# A nanobody against the helical face of a STAS/SEC14 domain-containing protein

A lone tyrosine stood out at this site, the only aromatic ring on a mostly helical surface of aliphatic, polar and charged side chains. It belonged to our target, a STAS/SEC14 domain-containing protein from Planctomycetota, and the binder facing it was a nanobody. All the structures and effects on binding that follow came from computer prediction, and none from an experiment.

Target sequence: MASLSGFRPLNVEQLLEAVEQLSPTERQAFQLRLVARQGENDGSSPDEETLIRAALARLPDAAERRLRRLIARSEQGRLTPKELTDYQSLAREAQRIDAARAEALADLARRRRQSVRAVKAAIEHEGRADDA

Starting nanobody: QVKLEESGGGLVQAGGSLRLSCAASERPFFIPQMAWFRQAPGAEREFVAVIFWFGGSTYYADSVKGRFTISRDNAKVTVYLQMNNLKREDTAVYFCAVGYVGRNLGLSDDADYWGQGTQVTVSS

Predicted complex (target, then binder):
Amino acid sequence: MASLSGFRPLNVEQLLEAVEQLSPTERQAFQLRLVARQGENDGSSPDEETLIRAALARLPDAAERRLRRLIARSEQGRLTPKELTDYQSLAREAQRIDAARAEALADLARRRRQSVRAVKAAIEHEGRADDA
Amino acid sequence: QVKLEESGGGLVQAGGSLRLSCAASERPFFIPQMAWFRQAPGAEREFVAVIFWFGGSTYYADSVKGRFTISRDNAKVTVYLQMNNLKREDTAVYFCAVGYVGRNLGLSDDADYWGQGTQVTVSS
């Protein structure tokens, strides 16, 4: 009964309620970690390639350019109400991507027994090899 | 351009507490990531804590977990750092930092804007 899982059993409904109390960013982080644990057991993972892809994730270039323009306009006090709505929506999506990338980098660092800095540098260098 | 104003630094005895504040100039708006870093004399700047605007997720450096708490006040567009059980090793200039999309302030110091810093000195 008591085990390395470390807590009292919860039924599925209780777990769903707990997950719904998480922020969107925390929910994405939870989902990433859950998938990583399942991948270790499925034999189809090492998802190292999948984690590397997530660790390199960024907004598409066009979306990043649009968001940078909206940030600049916001700082100048020039956002229209529609632009403010667009900014908030795009920033929320970007936060989800940023959080998932951070979780993937942390997971890769743990697996490789390296610092996050070392893993990030190695992955970014490999991802840019064709540009050099 | 976002301006960041830190406050709350000072001299405190070991075991004591301080609360730092960092207010962003633009109201009302949101900044996806706000973070605290610190730099002791002769050392590299190091990460302390970050809070994400949507949903309030937080991350901490191992050296401060359980002692420091980052939080925010949406109405004031202000992020706080509550520092409890302070140690001499916590002596540093503390900097507020913000990051827009694409930054990972919990993993790097590549921020979009920095404050000027506030000194925290922990004496025995």
């Amino acid at each position: 009964m008591a085990s390395l899982s470390g807590f009292r059993p919860l039924n599925v409904e209780q777990l769903l309620e707990a997950v719904e109390q998480l922020s969107p960013t925390e929910r994405q982080a939870f989902q990433l970690r859950l998938v990583a644990r399942q991948g270790e057991n499925d034999g189809s993972s090492p998802d190292e390639e999948t984690l590397i892809r997530a660790a390199l994730a960024r907004l598409p270039d066009a979306a990043e350019r649009r968001l940078r323009r909206l940030i600049a306009r916001s700082e100048q006090g020039r956002l229209t109400p529609k632009e403010l709505t667009d900014y908030q929506s795009l920033a929320r999506e970007a936060q989800r991507i940023d959080a998932a990338r951070a979780e993937a980098l942390a997971d890769l660092a743990r697996r490789r027994r390296q610092s996050v800095r070392a893993v990030k540098a190695a992955i970014e260098h490999e991802g840019r090899a064709d540009d050099a | 351009q976002v301006k960041l104003e830190e406050s709350g630094g000072g001299l405190v005895q070991a075991g004591g507490s301080l609360r730092l504040s960092c207010a962003a100039s633009e109201r009302p708006f949101f900044i996806p990531q706000m973070a605290w870093f610190r730099q002791a004399p002769g050392a590299e700047r190091e990460f302390v804590a970050v809070i994400f605007w949507f949903g309030g997720s937080t991350y901490y450096a191992d050296s401060v977990k359980g002692r420091f708490t980052i939080s925010r006040d949406n109405a004031k567009v202000t992020v706080y750092l509550q520092m409890n059980n302070l140690k001499r090793e916590d002596t540093a200039v503390y900097f507020c930092a913000v990051g827009y999309v694409g930054r990972n302030l919990g993993l790097s110091d590549d921020a979009d804007y920095w404050g000027q810093g506030t000194q925290v000195t922990v004496s025995s």

Numbering runs sequentially along each chain, with no antibody scheme. That tyrosine was the target's Y87, and each variant was built on, and compared with, the best design so far.

## The stretch from I71 to Q95

We began in CDR3 with Y100->F, which was predicted to weaken binding. The binder's tyrosine had rested against target I71 and hydrogen-bonded to target E75. Phenylalanine keeps the ring but lacks the hydroxyl, so losing that bond was a plausible cause, although the variant could not be placed reliably on the target.

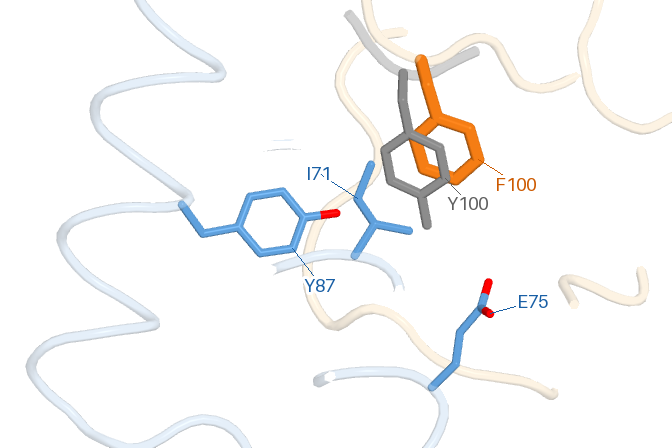
Y100->F near target I71, E75 and Y87, with the old side chain gray, the new one orange and target residues blue. Only one of the repeated predictions is pictured each time, with dashes for its possible hydrogen bonds; the description keeps to bonds found in a majority of the models.

F30->S, in CDR1, also scored below the starting design. The phenylalanine had covered target Y87, Q88 and A91 while its backbone bonded to Y87. The new binding geometry was uncertain, but a small, polar serine would presumably have left much of that surface uncovered.

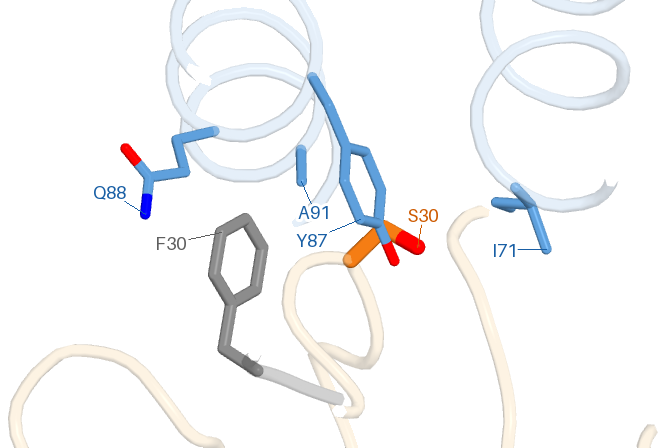
F30->S, with the variant laid onto the earlier pose, near target I71, Y87, Q88 and A91.

The CDR2 pair F54->V and G55->P was expected to give a weaker binder. Binder F54 had lain across target A91, R92 and Q95, with a backbone hydrogen bond to Q95, whereas G55 had made no lasting contact. No dependable complex emerged. Either the smaller valine or proline's constraint on the loop could have been responsible, and we still had the starting design.

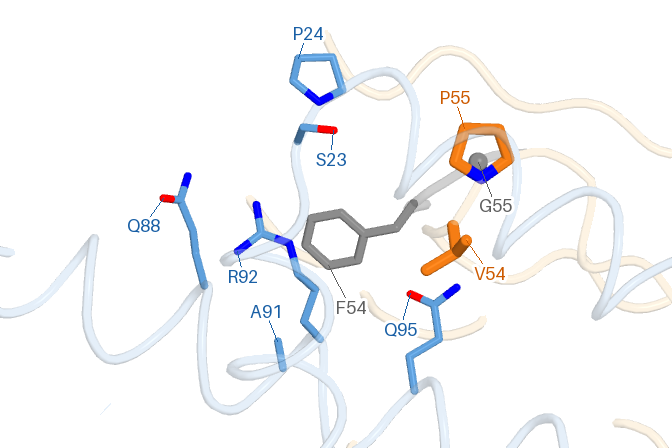
F54->V and G55->P near target Q88, A91, R92 and Q95.

## Along the helix from Q95 toward V116

A variant combining F30->T, G106->L and L107->M was predicted to strengthen binding and became the best design so far. The pose shifted. In CDR3, leucine 106 reached target A102 and V116, where glycine had offered no side chain. Binder position 107 moved from target A102, L105 and V116 to V116, R117 and K120. Threonine 30 only grazed target S74 and Y87. Added nonpolar coverage may have outweighed that loss, but no single replacement could take the credit.

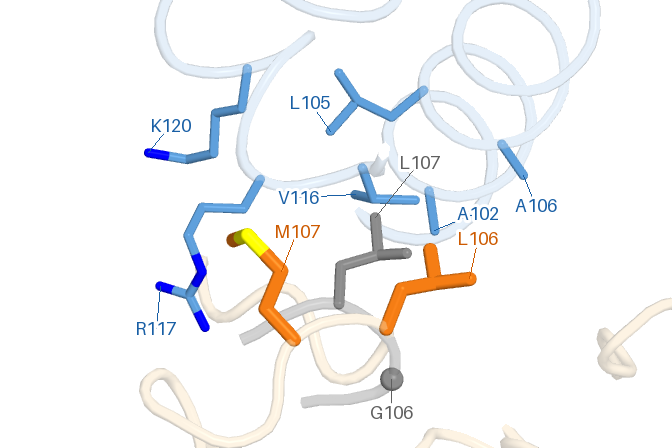
L107->M and G106->L near target A102, L105, V116, R117 and K120.

On that background, F52->Y in CDR2 scored above its parent and was carried forward. The ring stayed against target Q95 and A99 but lost D98. Elsewhere, binder Y59 gained contact with target E103 and binder N104 with target A102, while binder R27 and L106 lost contacts. The added hydroxyl had no evident partner, so any benefit may have been indirect.

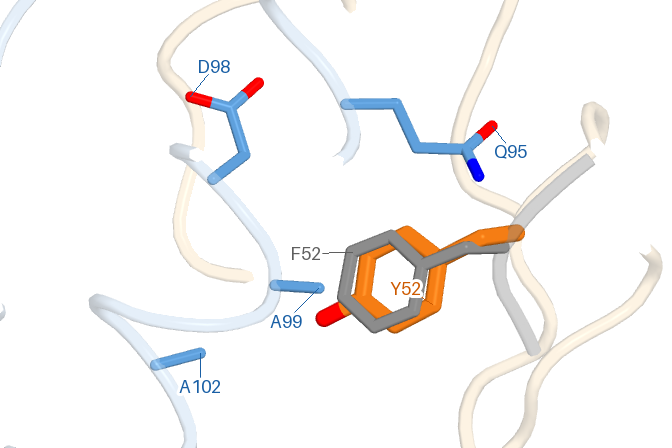
F52->Y near target Q95, D98, A99 and A102.

Next came T30->F, Y52->F, G55->D and M107->L, together predicted to weaken binding. Binder F30 met target L84 and Y87, F52 regained target D98, and D55 hydrogen-bonded to target Q95, while L107 kept methionine's neighbours. Binder F29 and N104 lost contacts, but the local gains left the result without a clear explanation.

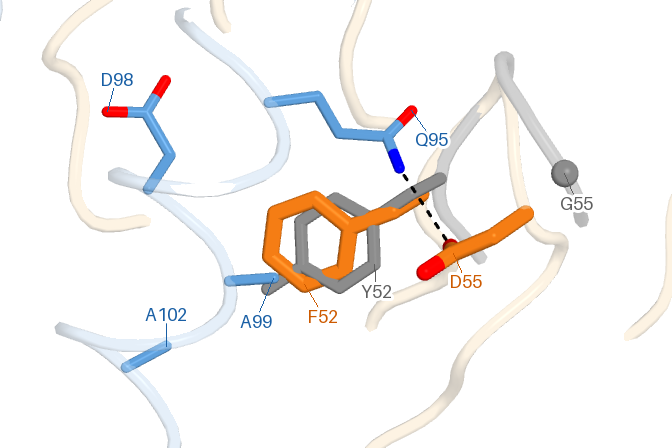
Y52->F and G55->D near target Q95, D98, A99 and A102.

With T30->K, T58->L, V101->Y and G102->I, the design was expected to be a far weaker binder. Binder T30 had bonded to target Y87 through its backbone, and T58 had brushed target E103. In CDR3, V101 had nestled against target L67 and A94, while the G102 backbone bonded to target D98 and R101. A tyrosine beside a branched isoleucine may have crowded this spot, though without a trustworthy pose that remained a guess.

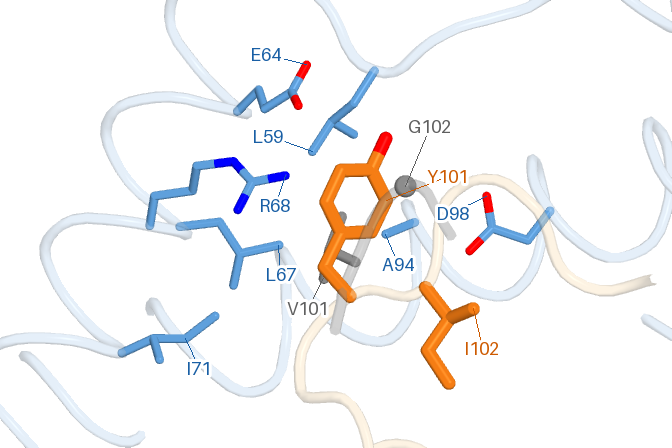
V101->Y and G102->I near target L59, L67, I71, A94 and D98.

Y52->V, Y100->R and D109->E likewise scored far below the best design so far. These replacements disturbed the binder's ring against target Q95 and A99, its hydrogen bond to target E75 and its salt bridge to target R117. Arginine might seem a natural partner for E75, and glutamate preserved the charge at 109, but charge alone does not ensure a fit. The complex was too uncertain to assign blame.

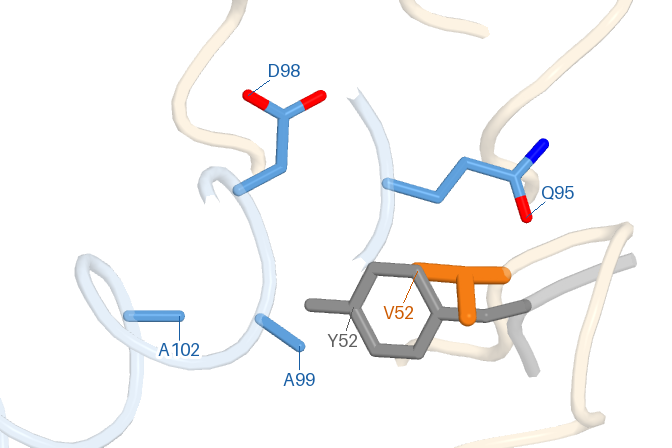
Y52->V near target Q95, D98, A99 and A102.

## The patch at V116, R117 and K120

The combination T30->F, I31->W, Y59->V and M107->F was predicted to strengthen binding, and it became our new reference. Binder F30 lay against target Y87, while W31 found no consistent partner. In CDR2, V59 touched target A102 and E103, giving up the tyrosine's contact with A106 and hydrogen bond to R110. Binder F107 occupied the target's V116, R117 and K120 patch, where a ring can lie along the nonpolar stems of the basic side chains. Binder Q33 also gained a hydrogen bond to target D98. Which replacement mattered most was unresolved.

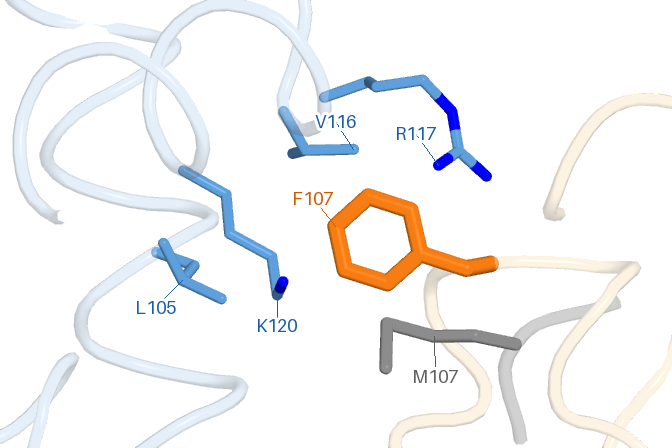
M107->F near target L105, V116, R117 and K120.

F107->Y alone was expected to give a weaker binder. The tyrosine touched the same target residues, and binder Y100 lost its packing against target E75. One possible reading was that the hydroxyl was costly to bury against a greasy patch, where it formed no compensating bond.

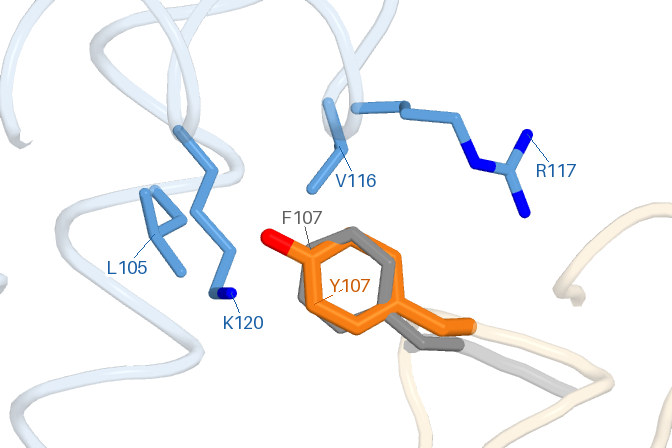
F107->Y near target L105, V116, R117 and K120.

## The surface around Q95

F29->W with Y52->F scored about level with the best design so far and was not kept. In CDR1, tryptophan retained contact with target L84 and Y87 and added a backbone bond to Y87, while binder F52 extended to target A102. Binder Q33 lost its bond to target D98, so gains and losses may have cancelled.

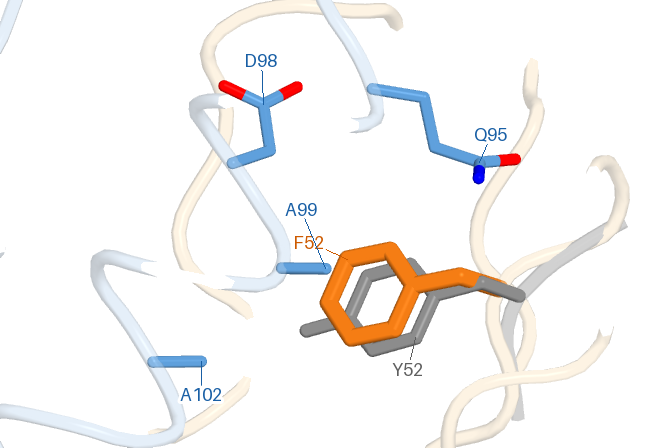
Y52->F near target Q95, D98, A99 and A102.

W53->T, F54->Y, L106->I and F107->S were together predicted to weaken binding greatly. Binder T53 gained a backbone bond to target Q95, Y54 spread to target Y87 and Q88, and I106 added target A106. Serine 107, however, scarcely reached the patch that phenylalanine had covered. That loss was the likeliest explanation, although it was not tested alone.

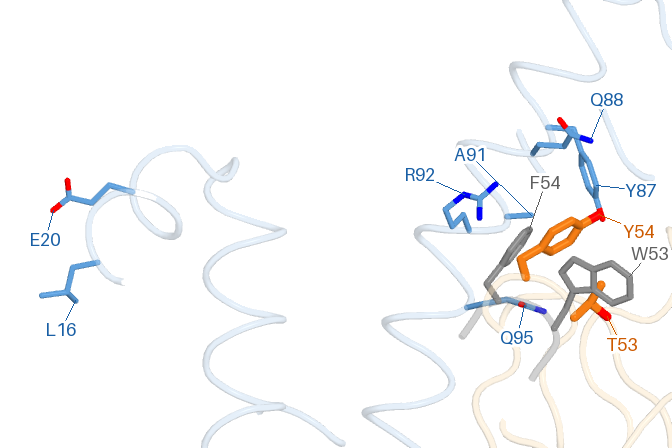
F54->Y and W53->T near target Y87, Q88, A91, R92 and Q95.

The CDR2 replacements G55->S and T58->V scored below the best design so far. Serine gained contact and a backbone bond with target Q95, and valine just reached target E103. Meanwhile, binder Q33 lost target D98, and binder Y100 lost both target I71 and its hydrogen bond to E75. The local gain seemed to come at the expense of contacts elsewhere.

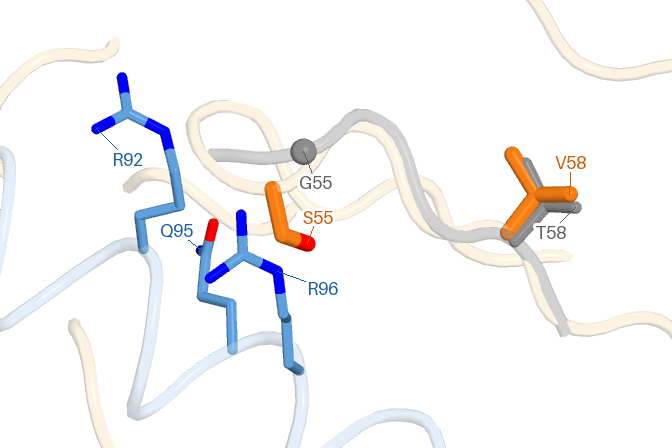
G55->S and T58->V, with the old binder laid onto the new pose, near target R92, Q95 and R96.

P28->A with F54->I left predicted binding essentially unchanged and was set aside. Alanine, in CDR1, brushed target L84. Isoleucine covered less than phenylalanine had, but kept target R92 and the backbone bond to Q95. In this setting, the ring at binder position 54 appeared dispensable.

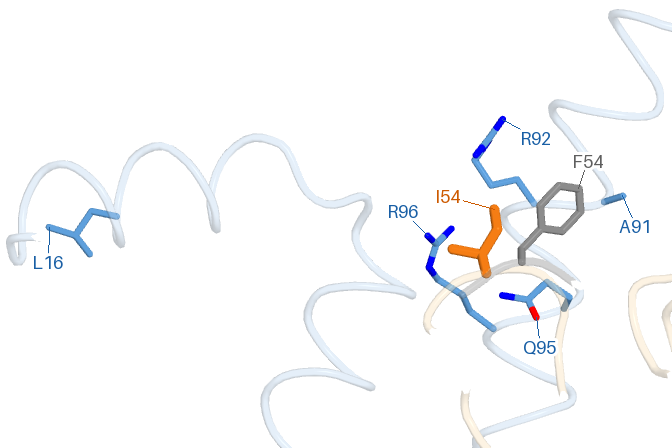
F54->I near target A91, R92, Q95 and R96.

## Around E75 and D98

Y100->W with D109->A was expected to yield a weaker binder. Tryptophan preserved the contact with target I71 and the hydrogen bond to E75, and also reached Y87. Alanine could not maintain the salt bridge to target R117, and binder Q33 lost its bond to target D98. Those polar losses offered a plausible explanation, though tryptophan's own effect was unknown.

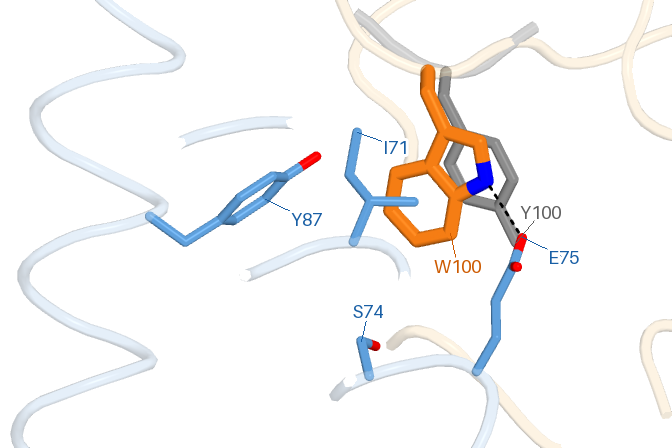
Y100->W near target I71, S74, E75 and Y87.

Y52->F, now by itself, made no appreciable difference to predicted binding, and tyrosine stayed. Phenylalanine kept target Q95, D98 and A99 and added A102, while binder Y100 lost packing against target E75. The hydroxyl's earlier advantage therefore seemed to depend on the surrounding design.

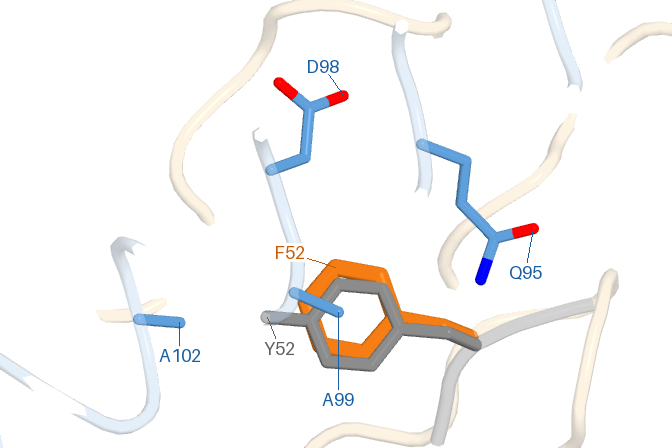
Y52->F near target Q95, D98, A99 and A102.

Pairing Q33->T in CDR1 with F54->I was predicted to weaken binding. The shorter threonine bonded to target Q95 instead of D98, while isoleucine retained target R92 and Q95 but lost A91. Since F54->I had been tolerated in another pairing, suspicion fell on the loss of glutamine's reach.

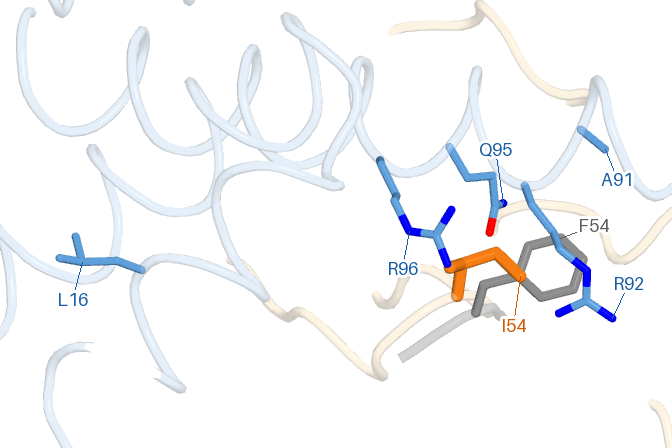
F54->I near target A91, R92, Q95 and R96.

The CDR3 pair V101->P and G102->M scored above the best design so far and was adopted. Proline retained target L67 and A91 and exchanged A94 for Y87. Methionine extended across target L59, E64, L67 and R68 while preserving the backbone bond to D98. Glycine's bond to target R101 disappeared, but the backbone of binder R103 made one instead. A flexible, unbranched side chain may have filled space that glycine left empty, perhaps with proline steadying the loop.

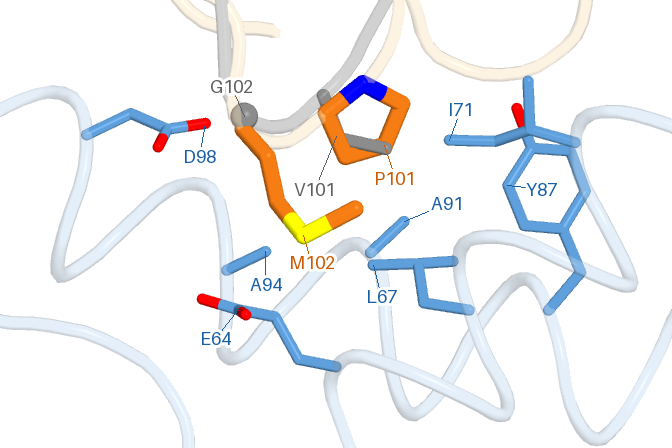
V101->P and G102->M near target E64, L67, Y87, A91 and D98.

## The assembled interface

That variant was the best overall. It scored far above the starting nanobody, and its interface was predicted with confidence.

Final nanobody: QVKLEESGGGLVQAGGSLRLSCAASERPFFWPQMAWFRQAPGAEREFVAVIYWFGGSTVYADSVKGRFTISRDNAKVTVYLQMNNLKREDTAVYFCAVGYPMRNLLFSDDADYWGQGTQVTVSS

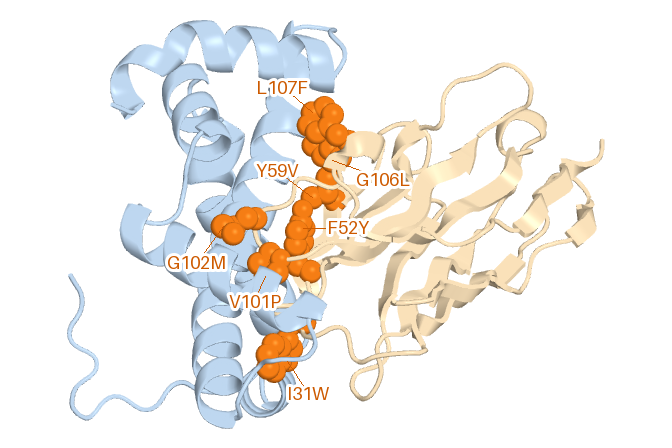
The whole final complex, with the target pale blue, the binder pale orange and side chains that differ from the start shown as orange spheres.

What did the predictions favor? On the binder, they favored nonpolar coverage at both ends of the site. P101 and M102 lay around target L67, with F30 and, in the final model, W31 around target L84 and Y87. At the other end, L106 met target A102 and L105, and F107 covered target V116, R117 and K120. Between them, either tyrosine or phenylalanine suited binder position 52, while position 54 accepted phenylalanine or, in one setting, isoleucine.

They also favored well-placed polar partners: a hydrogen-bonding ring at binder position 100 for target E75, glutamine at 33 for target D98, and aspartate at 109 for target R117, along with backbone bonds to target Q95, D98 and R101.

The clearest things to avoid, by these predictions, were removing the hydroxyl at binder position 100, adding one to the ring at 107, and placing serine at 30. Shrinking 107, replacing G55, or putting tyrosine and isoleucine at 101 and 102 deserved caution too, although those changes were only seen in combination.